# Fitting a nanobody to an Oliverunavirus protein

The surface this nanobody covers, on a putative signal peptide protein from Oliverunavirus, is mostly helical: a hydrophobic patch bordered by glutamates, an arginine and loops.

Target: MKFIIALIIGVLYAGNVTAQNQYVSTDNYGGLVHQYIEAAEILEEFQTLVVFDKACVSACTIYLSTEYTFPKCMKKGTIFGFHKPRFTKDTKVKDQNYLDLMIRAMWNSYPQPIKDYLTIHGWPEGNKYTIMLDKDMEGVLPYC

Starting nanobody: EVQLVESGGGLVQAGGSLRLSCVASGINLYDSLIAWYRQPPGNERDWVATIVGRLKLYADSVKGRFTVSRDNAKNTLYLQMNSLEPEDTATYYCWDYNNTIWGQGTLVTVSS

Predicted complex (target, then binder):
Amino acid sequence: MKFIIALIIGVLYAGNVTAQNQYVSTDNYGGLVHQYIEAAEILEEFQTLVVFDKACVSACTIYLSTEYTFPKCMKKGTIFGFHKPRFTKDTKVKDQNYLDLMIRAMWNSYPQPIKDYLTIHGWPEGNKYTIMLDKDMEGVLPYC
Amino acid sequence: EVQLVESGGGLVQAGGSLRLSCVASGINLYDSLIAWYRQPPGNERDWVATIVGRLKLYADSVKGRFTVSRDNAKNTLYLQMNSLEPEDTATYYCWDYNNTIWGQGTLVTVSS
Repeated sequence: MKFIIALIIGVLYAGNVTAQNQYVSTDNYGGLVHQYIEAAEILEEFQTLVVFDKACVSACTIYLSTEYTFPKCMKKGTIFGFHKPRFTKDTKVKDQNYLDLMIRAMWNSYPQPIKDYLTIHGWPEGNKYTIMLDKDMEGVLPYC
Repeated sequence: EVQLVESGGGLVQAGGSLRLSCVASGINLYDSLIAWYRQPPGNERDWVATIVGRLKLYADSVKGRFTVSRDNAKNTLYLQMNSLEPEDTATYYCWDYNNTIWGQGTLVTVSS
């Protein structure tokens, strides 16, 4: 339990939370999927504005889910990096069915323009990423 | 100790609705990958729906008729089943992938 609690706190406090209910996600290269889900639940509860700055990669892209209604915007020049989730050292059960369902659930949650882009350019496994630049994301997010 | 307890099953006429509950203890549902499965009489268990956080996925056979949802305050998952058909008759189970545990099941019978 200690990593989960510490990483949840770390994910939220890695950005700036302002008095106007704002969280700045700067150079966010992801981490454990379940921790980003827990963070997204908190952001949803408070309807925190999420500001994407510089990079949002891997598990960070959970914040782009259409199932989460917290407001979102991006700073100019922000890149978004996508790859399929994979087992981590903290995964208790390394069941391929579990991973397949997680992959499908994440896909289902992405906005359609992201799905279209990944269909054309790939949604890789492992250490590779498909990158969307801020210009590619204009149909998904407003600029701040 | 992780425990899942399903309830809300019963007898319902075709076209009717039921809401199933899965009450969890020993885990926080908001970050768990939980699935609903069903086992029709004399058949294998079939996947119905999956939820993790707010991310949801449904089997084609129930899409548009069933809705999965979560109440964090009650640590409870729901399966709202609408437009029920006799083919939906089954024992419904919730399953926690993280802890590899089933609930006891709740029987749903849909009559013509």

Every structure and outcome here is computed from a model, not measured. Numbering is sequential along each chain, with no antibody scheme.

## L33Y

Problem: The binder's Leu33, in CDR1, rests against target Tyr98 and Met102. Is L33Y tolerated without loss of affinity?

Solution: No, predicted affinity falls, and leucine stays. No reliable binding pose emerges; perhaps tyrosine is too bulky or polar here.

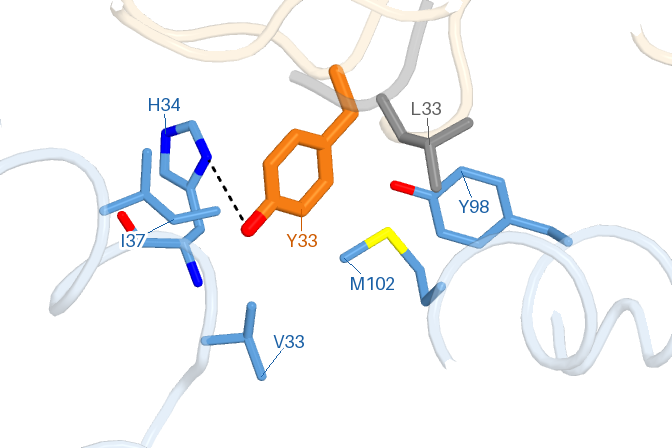
L33Y near target Tyr98 and Met102, with the old side chain gray, the new one orange and target residues blue. In every panel, a dashed line is a polar contact in that particular model; the text follows the consensus of the predictions, so the two can differ.

## R54D

Problem: In CDR2, Arg54 touches target Glu44 and hydrogen-bonds with Glu67 and Tyr68. Is R54D worth synthesizing for tighter binding?

Solution: No, it is predicted to bind worse, so we keep arginine. The pose is uncertain, but the nearby glutamates would plausibly repel aspartate.

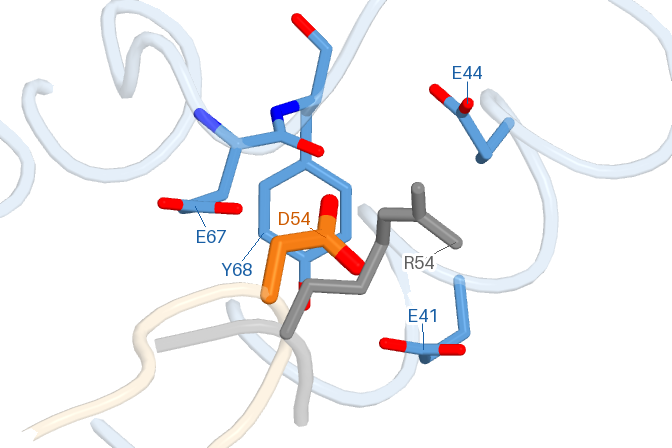
R54D, laid onto the earlier pose, near target Glu44, Glu67 and Tyr68.

## V52F

Problem: CDR2's Val52 contacts target Met102. Does V52F improve on the best design so far?

Solution: Yes, modelled binding improves, and we carry the swap forward. Phenylalanine keeps that contact and reaches target Val33, His34 and Ile37, probably covering hydrophobic surface that valine cannot.

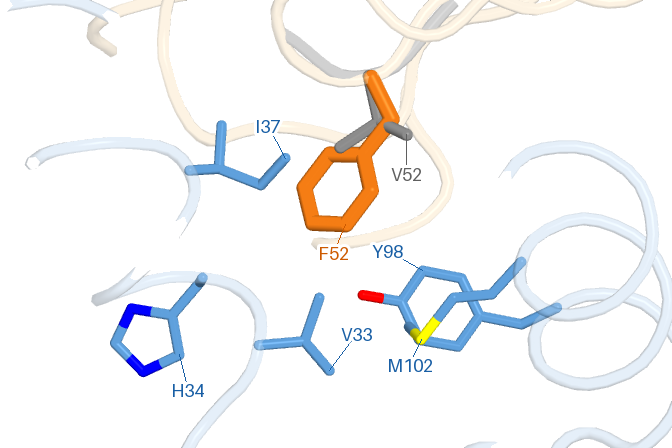
V52F with target Val33, His34, Ile37 and Met102.

## L33I and L57E

Problem: Binder Leu33 now touches target Tyr98, while CDR2's Leu57 meets target Leu101 and Arg104. Do L33I and L57E favor or disfavor binding?

Solution: They are predicted to disfavor it, and both are dropped. With paired swaps and no trustworthy pose, we cannot assign a cause.

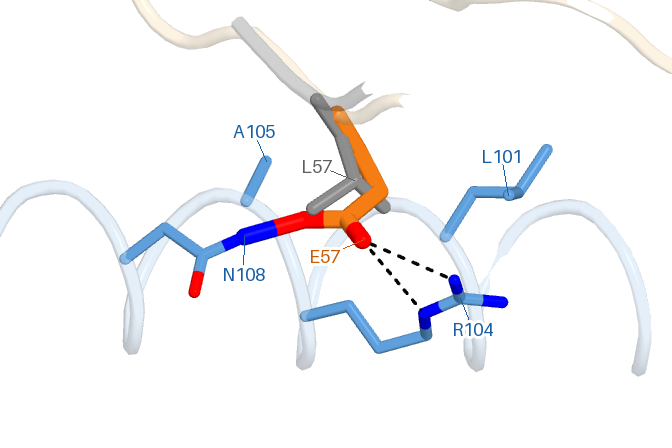
L57E beside target Leu101 and Arg104.

## D31L and G53Y

Problem: CDR1's Asp31 lies against the like-charged target Glu38, and CDR2's Gly53 grazes target Ile37, Glu41 and Tyr68. Are D31L and G53Y tolerated?

Solution: No, predicted affinity drops sharply, and neither is kept. The model finds no dependable pose. Tyrosine may not fit where glycine sits, though this step cannot separate the swaps.

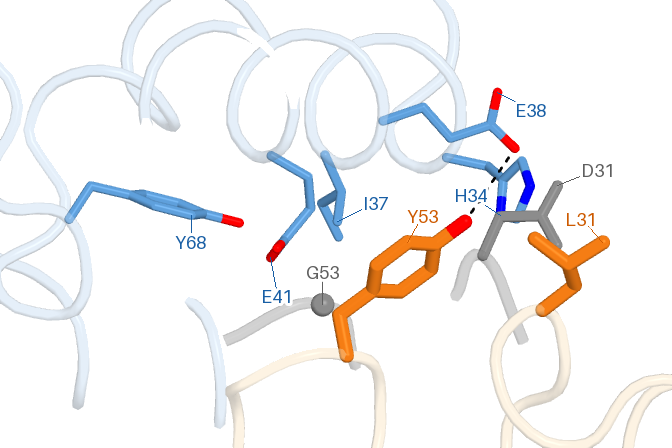
G53Y and D31L with target Ile37, Glu38, Glu41 and Tyr68.

## D31Y

Problem: Binder Asp31 still faces target Glu38. Is D31Y alone worth making?

Solution: No, it is expected to bind worse, so aspartate stays. Without a credible pose, contacts cannot tell us why removing a like charge fails to help.

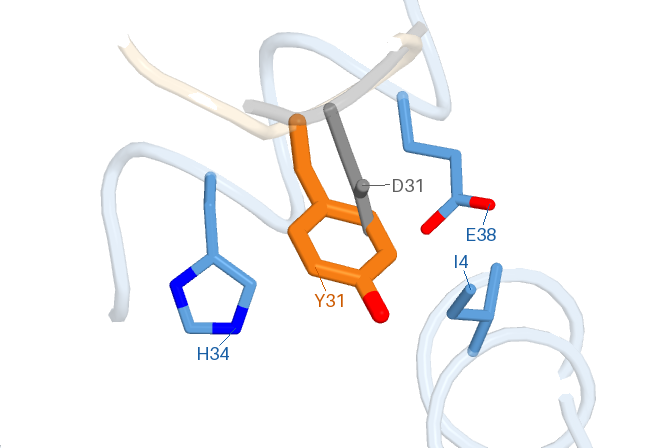
D31Y near target His34 and Glu38.

## L57D and T100Q

Problem: Binder Leu57 leans on target Leu101 and Arg104, while CDR3's Thr100 has no lasting contact. Do L57D and T100Q improve binding?

Solution: Yes, predicted binding improves greatly, and both go forward. Asp57 forms a salt bridge with target Arg104, and Gln100 brushes target Asp95. Binder Leu33 gains contact with target Leu101, while binder Tyr37 and the Tyr58 backbone hydrogen-bond to target Asn97 and Arg104, respectively. The charge pair may contribute, but this step isolates neither swap.

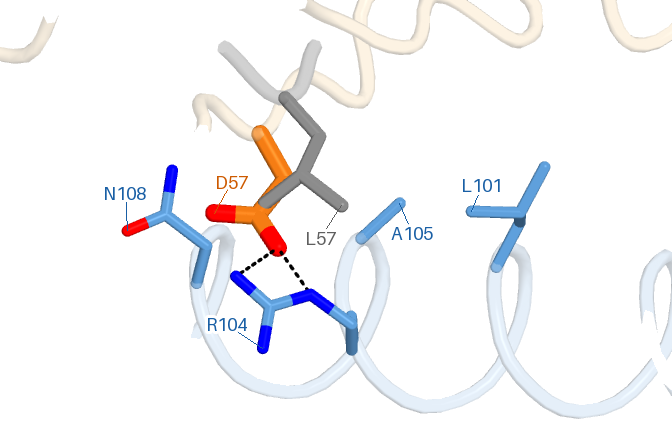
L57D with target Leu101, Arg104 and Asn108.

## L55F

Problem: CDR2's Leu55 nestles among target Ile37, Tyr68, Ala105, Met106 and Ser109. Does L55F favor or disfavor binding?

Solution: It strongly disfavors computed binding, so leucine remains. The ring trades target Ile37 for Ile62 and Ser65. Despite new contacts elsewhere, binder Phe52 loses target His34, and binder Arg54 loses its bonds to target Glu44 and Tyr68. The extra bulk probably shifts the loop.

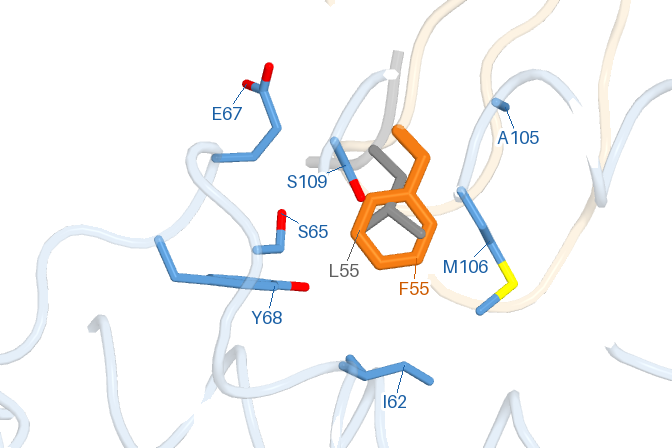
L55F among target Ile62, Ser65, Tyr68 and Met106.

## S32H

Problem: CDR1's Ser32 makes no consistent contact with the target. Is S32H tolerated?

Solution: Yes, with predicted affinity about unchanged, and we keep serine. Histidine also finds no steady partner, which may explain the indifference. Elsewhere, a hydrogen bond is gained and another lost.

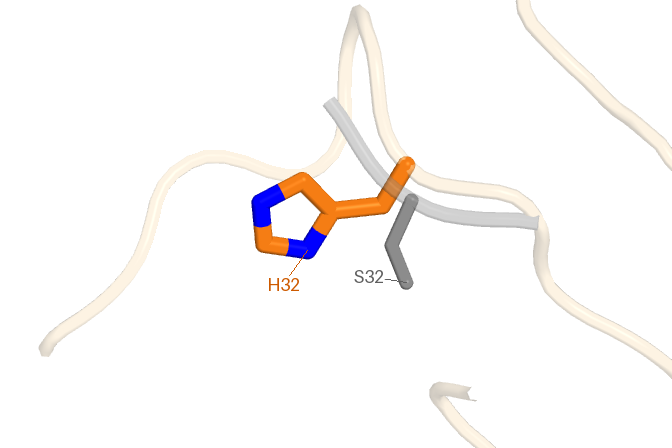
S32H, with no target residue close enough to draw.

## D57T

Problem: Binder Asp57 pairs with target Arg104. Is D57T worth synthesizing?

Solution: No, it is predicted to bind worse and is set aside. Threonine touches target Arg104 and Ala105 and hydrogen-bonds to Asn108, but this apparently cannot replace the salt bridge.

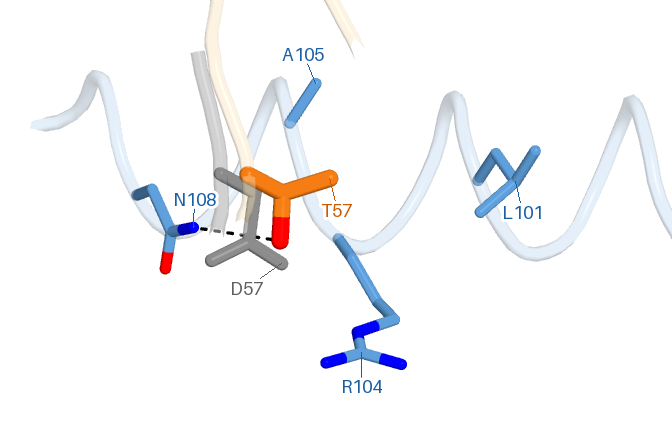
D57T with target Arg104, Ala105 and Asn108.

## L33Q

Problem: Binder Leu33 sits against target Tyr98, Leu101 and Met102. Does L33Q improve on the best design so far?

Solution: No, modelled binding declines, and leucine stays. Glutamine retains only Tyr98, hydrogen-bonding to its backbone. The lost hydrophobic contact probably outweighs that bond.

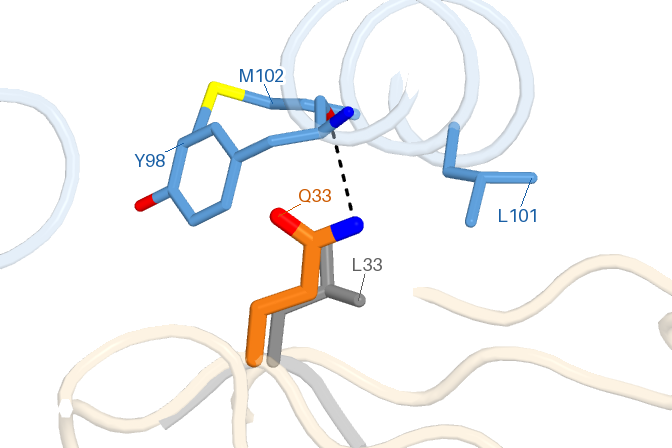
L33Q against target Tyr98, Leu101 and Met102.

## Y30F and D57N

Problem: CDR1's Tyr30 touches target Glu41, and binder Asp57 bridges to target Arg104. Do Y30F and D57N favor or disfavor binding?

Solution: They heavily disfavor predicted binding, so both are dropped. Phe30 contacts target Glu38 and Glu41. Asn57 hydrogen-bonds to target Asn108 but lacks the salt bridge, and hydrogen bonds elsewhere to target Val93, Asn97 and Arg104 disappear. The missing charge is a plausible cause, though Y30F may contribute.

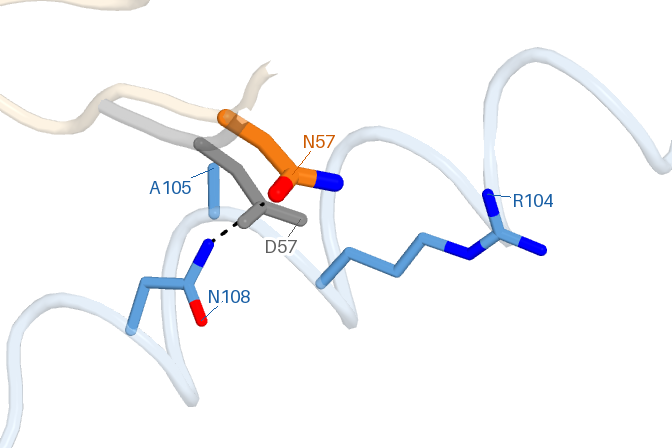
D57N beside target Arg104 and Asn108.

## D57Q

Problem: Consider again binder Asp57 and its partner, target Arg104. Is D57Q tolerated?

Solution: No, much of the predicted affinity is lost, and aspartate stays. Glutamine touches target Arg104 and Asn108, but the salt bridge and binder Tyr58's backbone bond are gone. As with threonine, a neutral side chain seems a poor substitute.

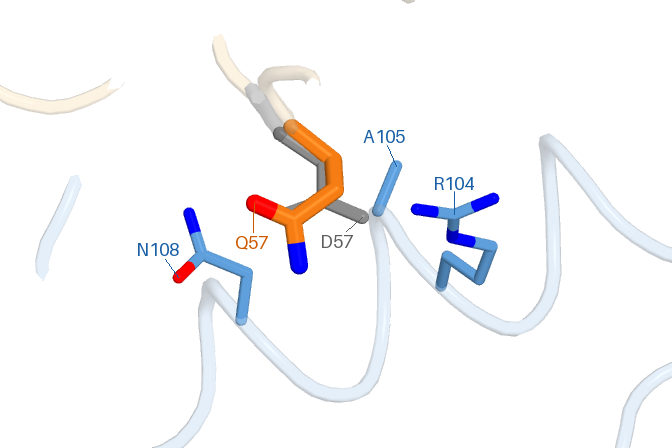
D57Q near target Arg104 and Asn108.

## L33F and L55P

Problem: Binder Leu33 covers target Tyr98, Leu101 and Met102; binder Leu55 meets target Ile37, Tyr68, Ala105, Met106 and Ser109. Is L33F with L55P worth making?

Solution: No, the pair is expected to bind far worse and is discarded. Phe33 keeps leucine's partners, while Pro55 retains only Ala105 and Ser109. Proline may underfill the site or bend the loop, but its effect is not isolated.

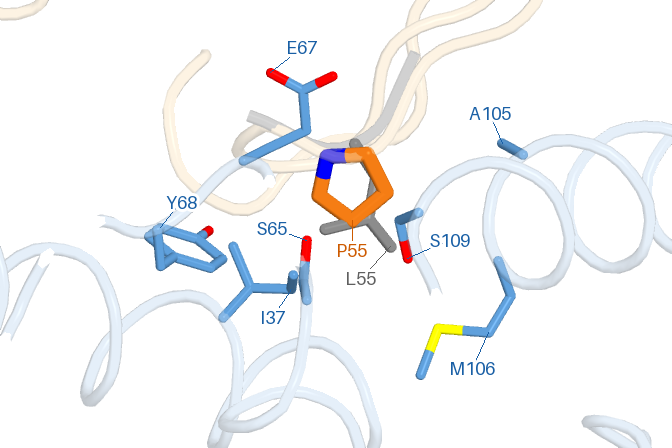
L55P amid target Ile37, Tyr68, Ala105 and Ser109.

## Y97G

Problem: CDR3's Tyr97 touches target Asp95 and Tyr98 and hydrogen-bonds to the backbone of target Val93. Does Y97G improve binding?

Solution: Yes, computed binding improves, and we adopt it. Glycine only skims target Tyr98, but binder Trp95 now settles against target Tyr98 and Leu101, and binder Arg54 bonds to the backbone of target Glu67. Removing the ring may let the tryptophan approach.

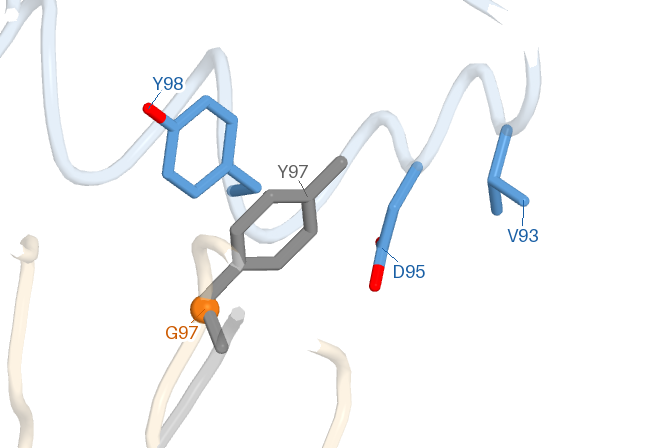
Y97G with target Val93, Asp95 and Tyr98.

## D31Y revisited

Problem: Binder Asp31 remains near target Glu38, but the design has since acquired Asp57, Gly97 and Gln100. Does D31Y now favor or disfavor binding?

Solution: It is predicted to do neither, so aspartate stays. Tyrosine rests on Glu38, while binder Arg54 loses its bond to target Glu67's backbone. The contrast with the earlier step suggests that a swap's cost depends on the surrounding design.

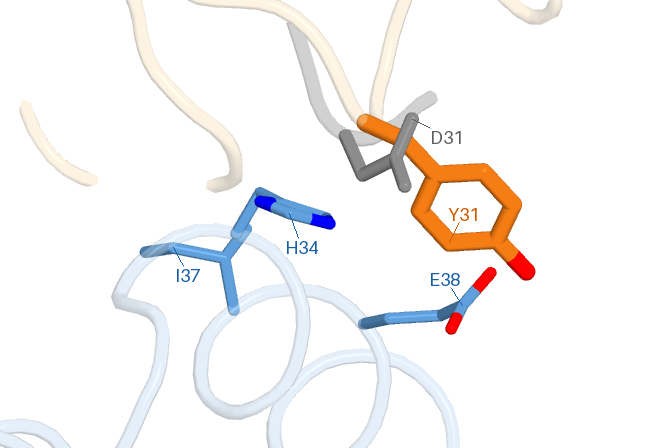
D31Y beside target His34, Ile37 and Glu38.

## T50I and L55W

Problem: CDR2's Thr50 lightly contacts target Leu101 and Ala105, and binder Leu55 occupies its site by target Tyr68 and Met106. Are T50I and L55W tolerated?

Solution: No, predicted affinity falls steeply, and neither is kept. No convincing pose appears. Tryptophan may be too large, as phenylalanine seems to be, though T50I could share the blame.

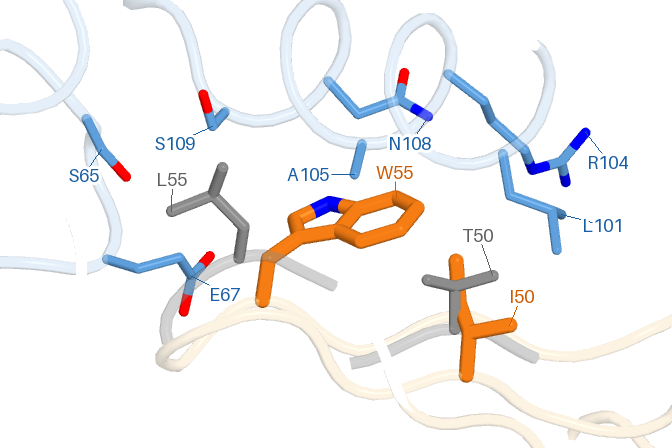
L55W and T50I with target Leu101, Ala105 and Ser109.

## Y30H and Y58W

Problem: Binder Tyr30 lies on target Glu38 and Glu41, and CDR2's Tyr58 just reaches target Arg104. Is Y30H with Y58W worth synthesizing for tighter binding?

Solution: Probably not; modelled binding looks unchanged, and both tyrosines stay. His30 keeps only Glu41, while Trp58's backbone hydrogen-bonds to Arg104. These changes may be minor or may cancel.

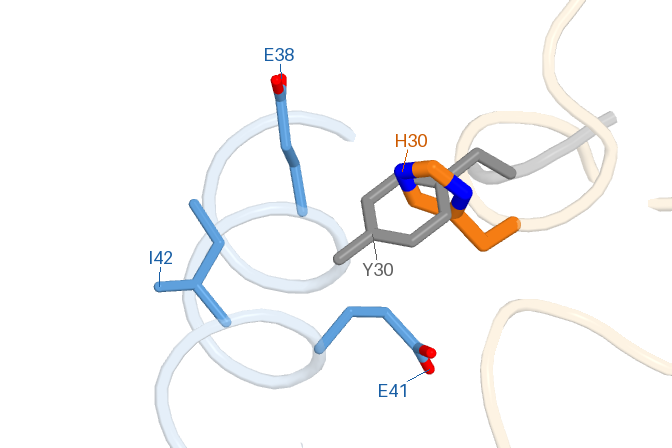
Y30H near target Glu38, Glu41 and Ile42.

## V52F, L57D, Y97G and T100Q together

The best design overall carries these swaps. Its interface is modelled with confidence, and it is predicted to bind far better than the starting nanobody.

Final nanobody: EVQLVESGGGLVQAGGSLRLSCVASGINLYDSLIAWYRQPPGNERDWVATIFGRLKDYADSVKGRFTVSRDNAKNTLYLQMNSLEPEDTATYYCWDGNNQIWGQGTLVTVSS

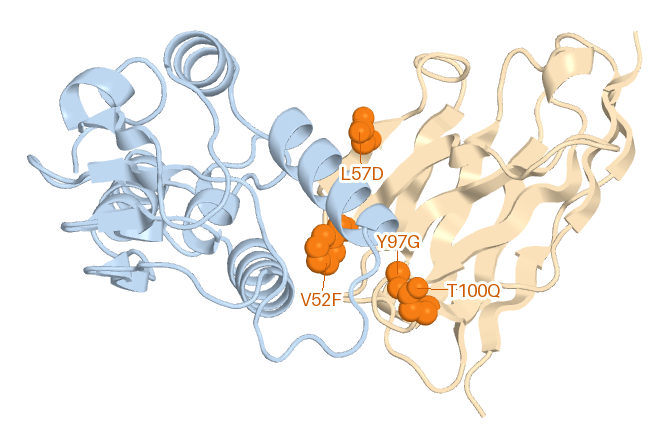
The final complex, with the target pale blue, the binder pale orange and side chains that differ from the start as orange spheres.

So what does this target want? The predictions favor a fitted hydrophobic center: binder Phe52 against target Val33, His34, Ile37 and Met102; binder Leu55 by target Tyr68 and Met106; and binder Leu33 and Trp95 on target Tyr98 and Leu101, with glycine at binder position 97 apparently leaving room.

Around that center, they favor complementary charges: binder Asp57 for target Arg104, and binder Arg54 among the target's glutamates. Binder Lys56 and Arg70 also form modelled salt bridges, and Gln100 hydrogen-bonds to target Asp95, though their separate contributions are untested.

The predictions argue against neutralizing binder position 57, putting an acid at 54, enlarging 55, or placing a polar side chain at 33. The swaps tried at binder positions 30 to 32 bring no predicted gain.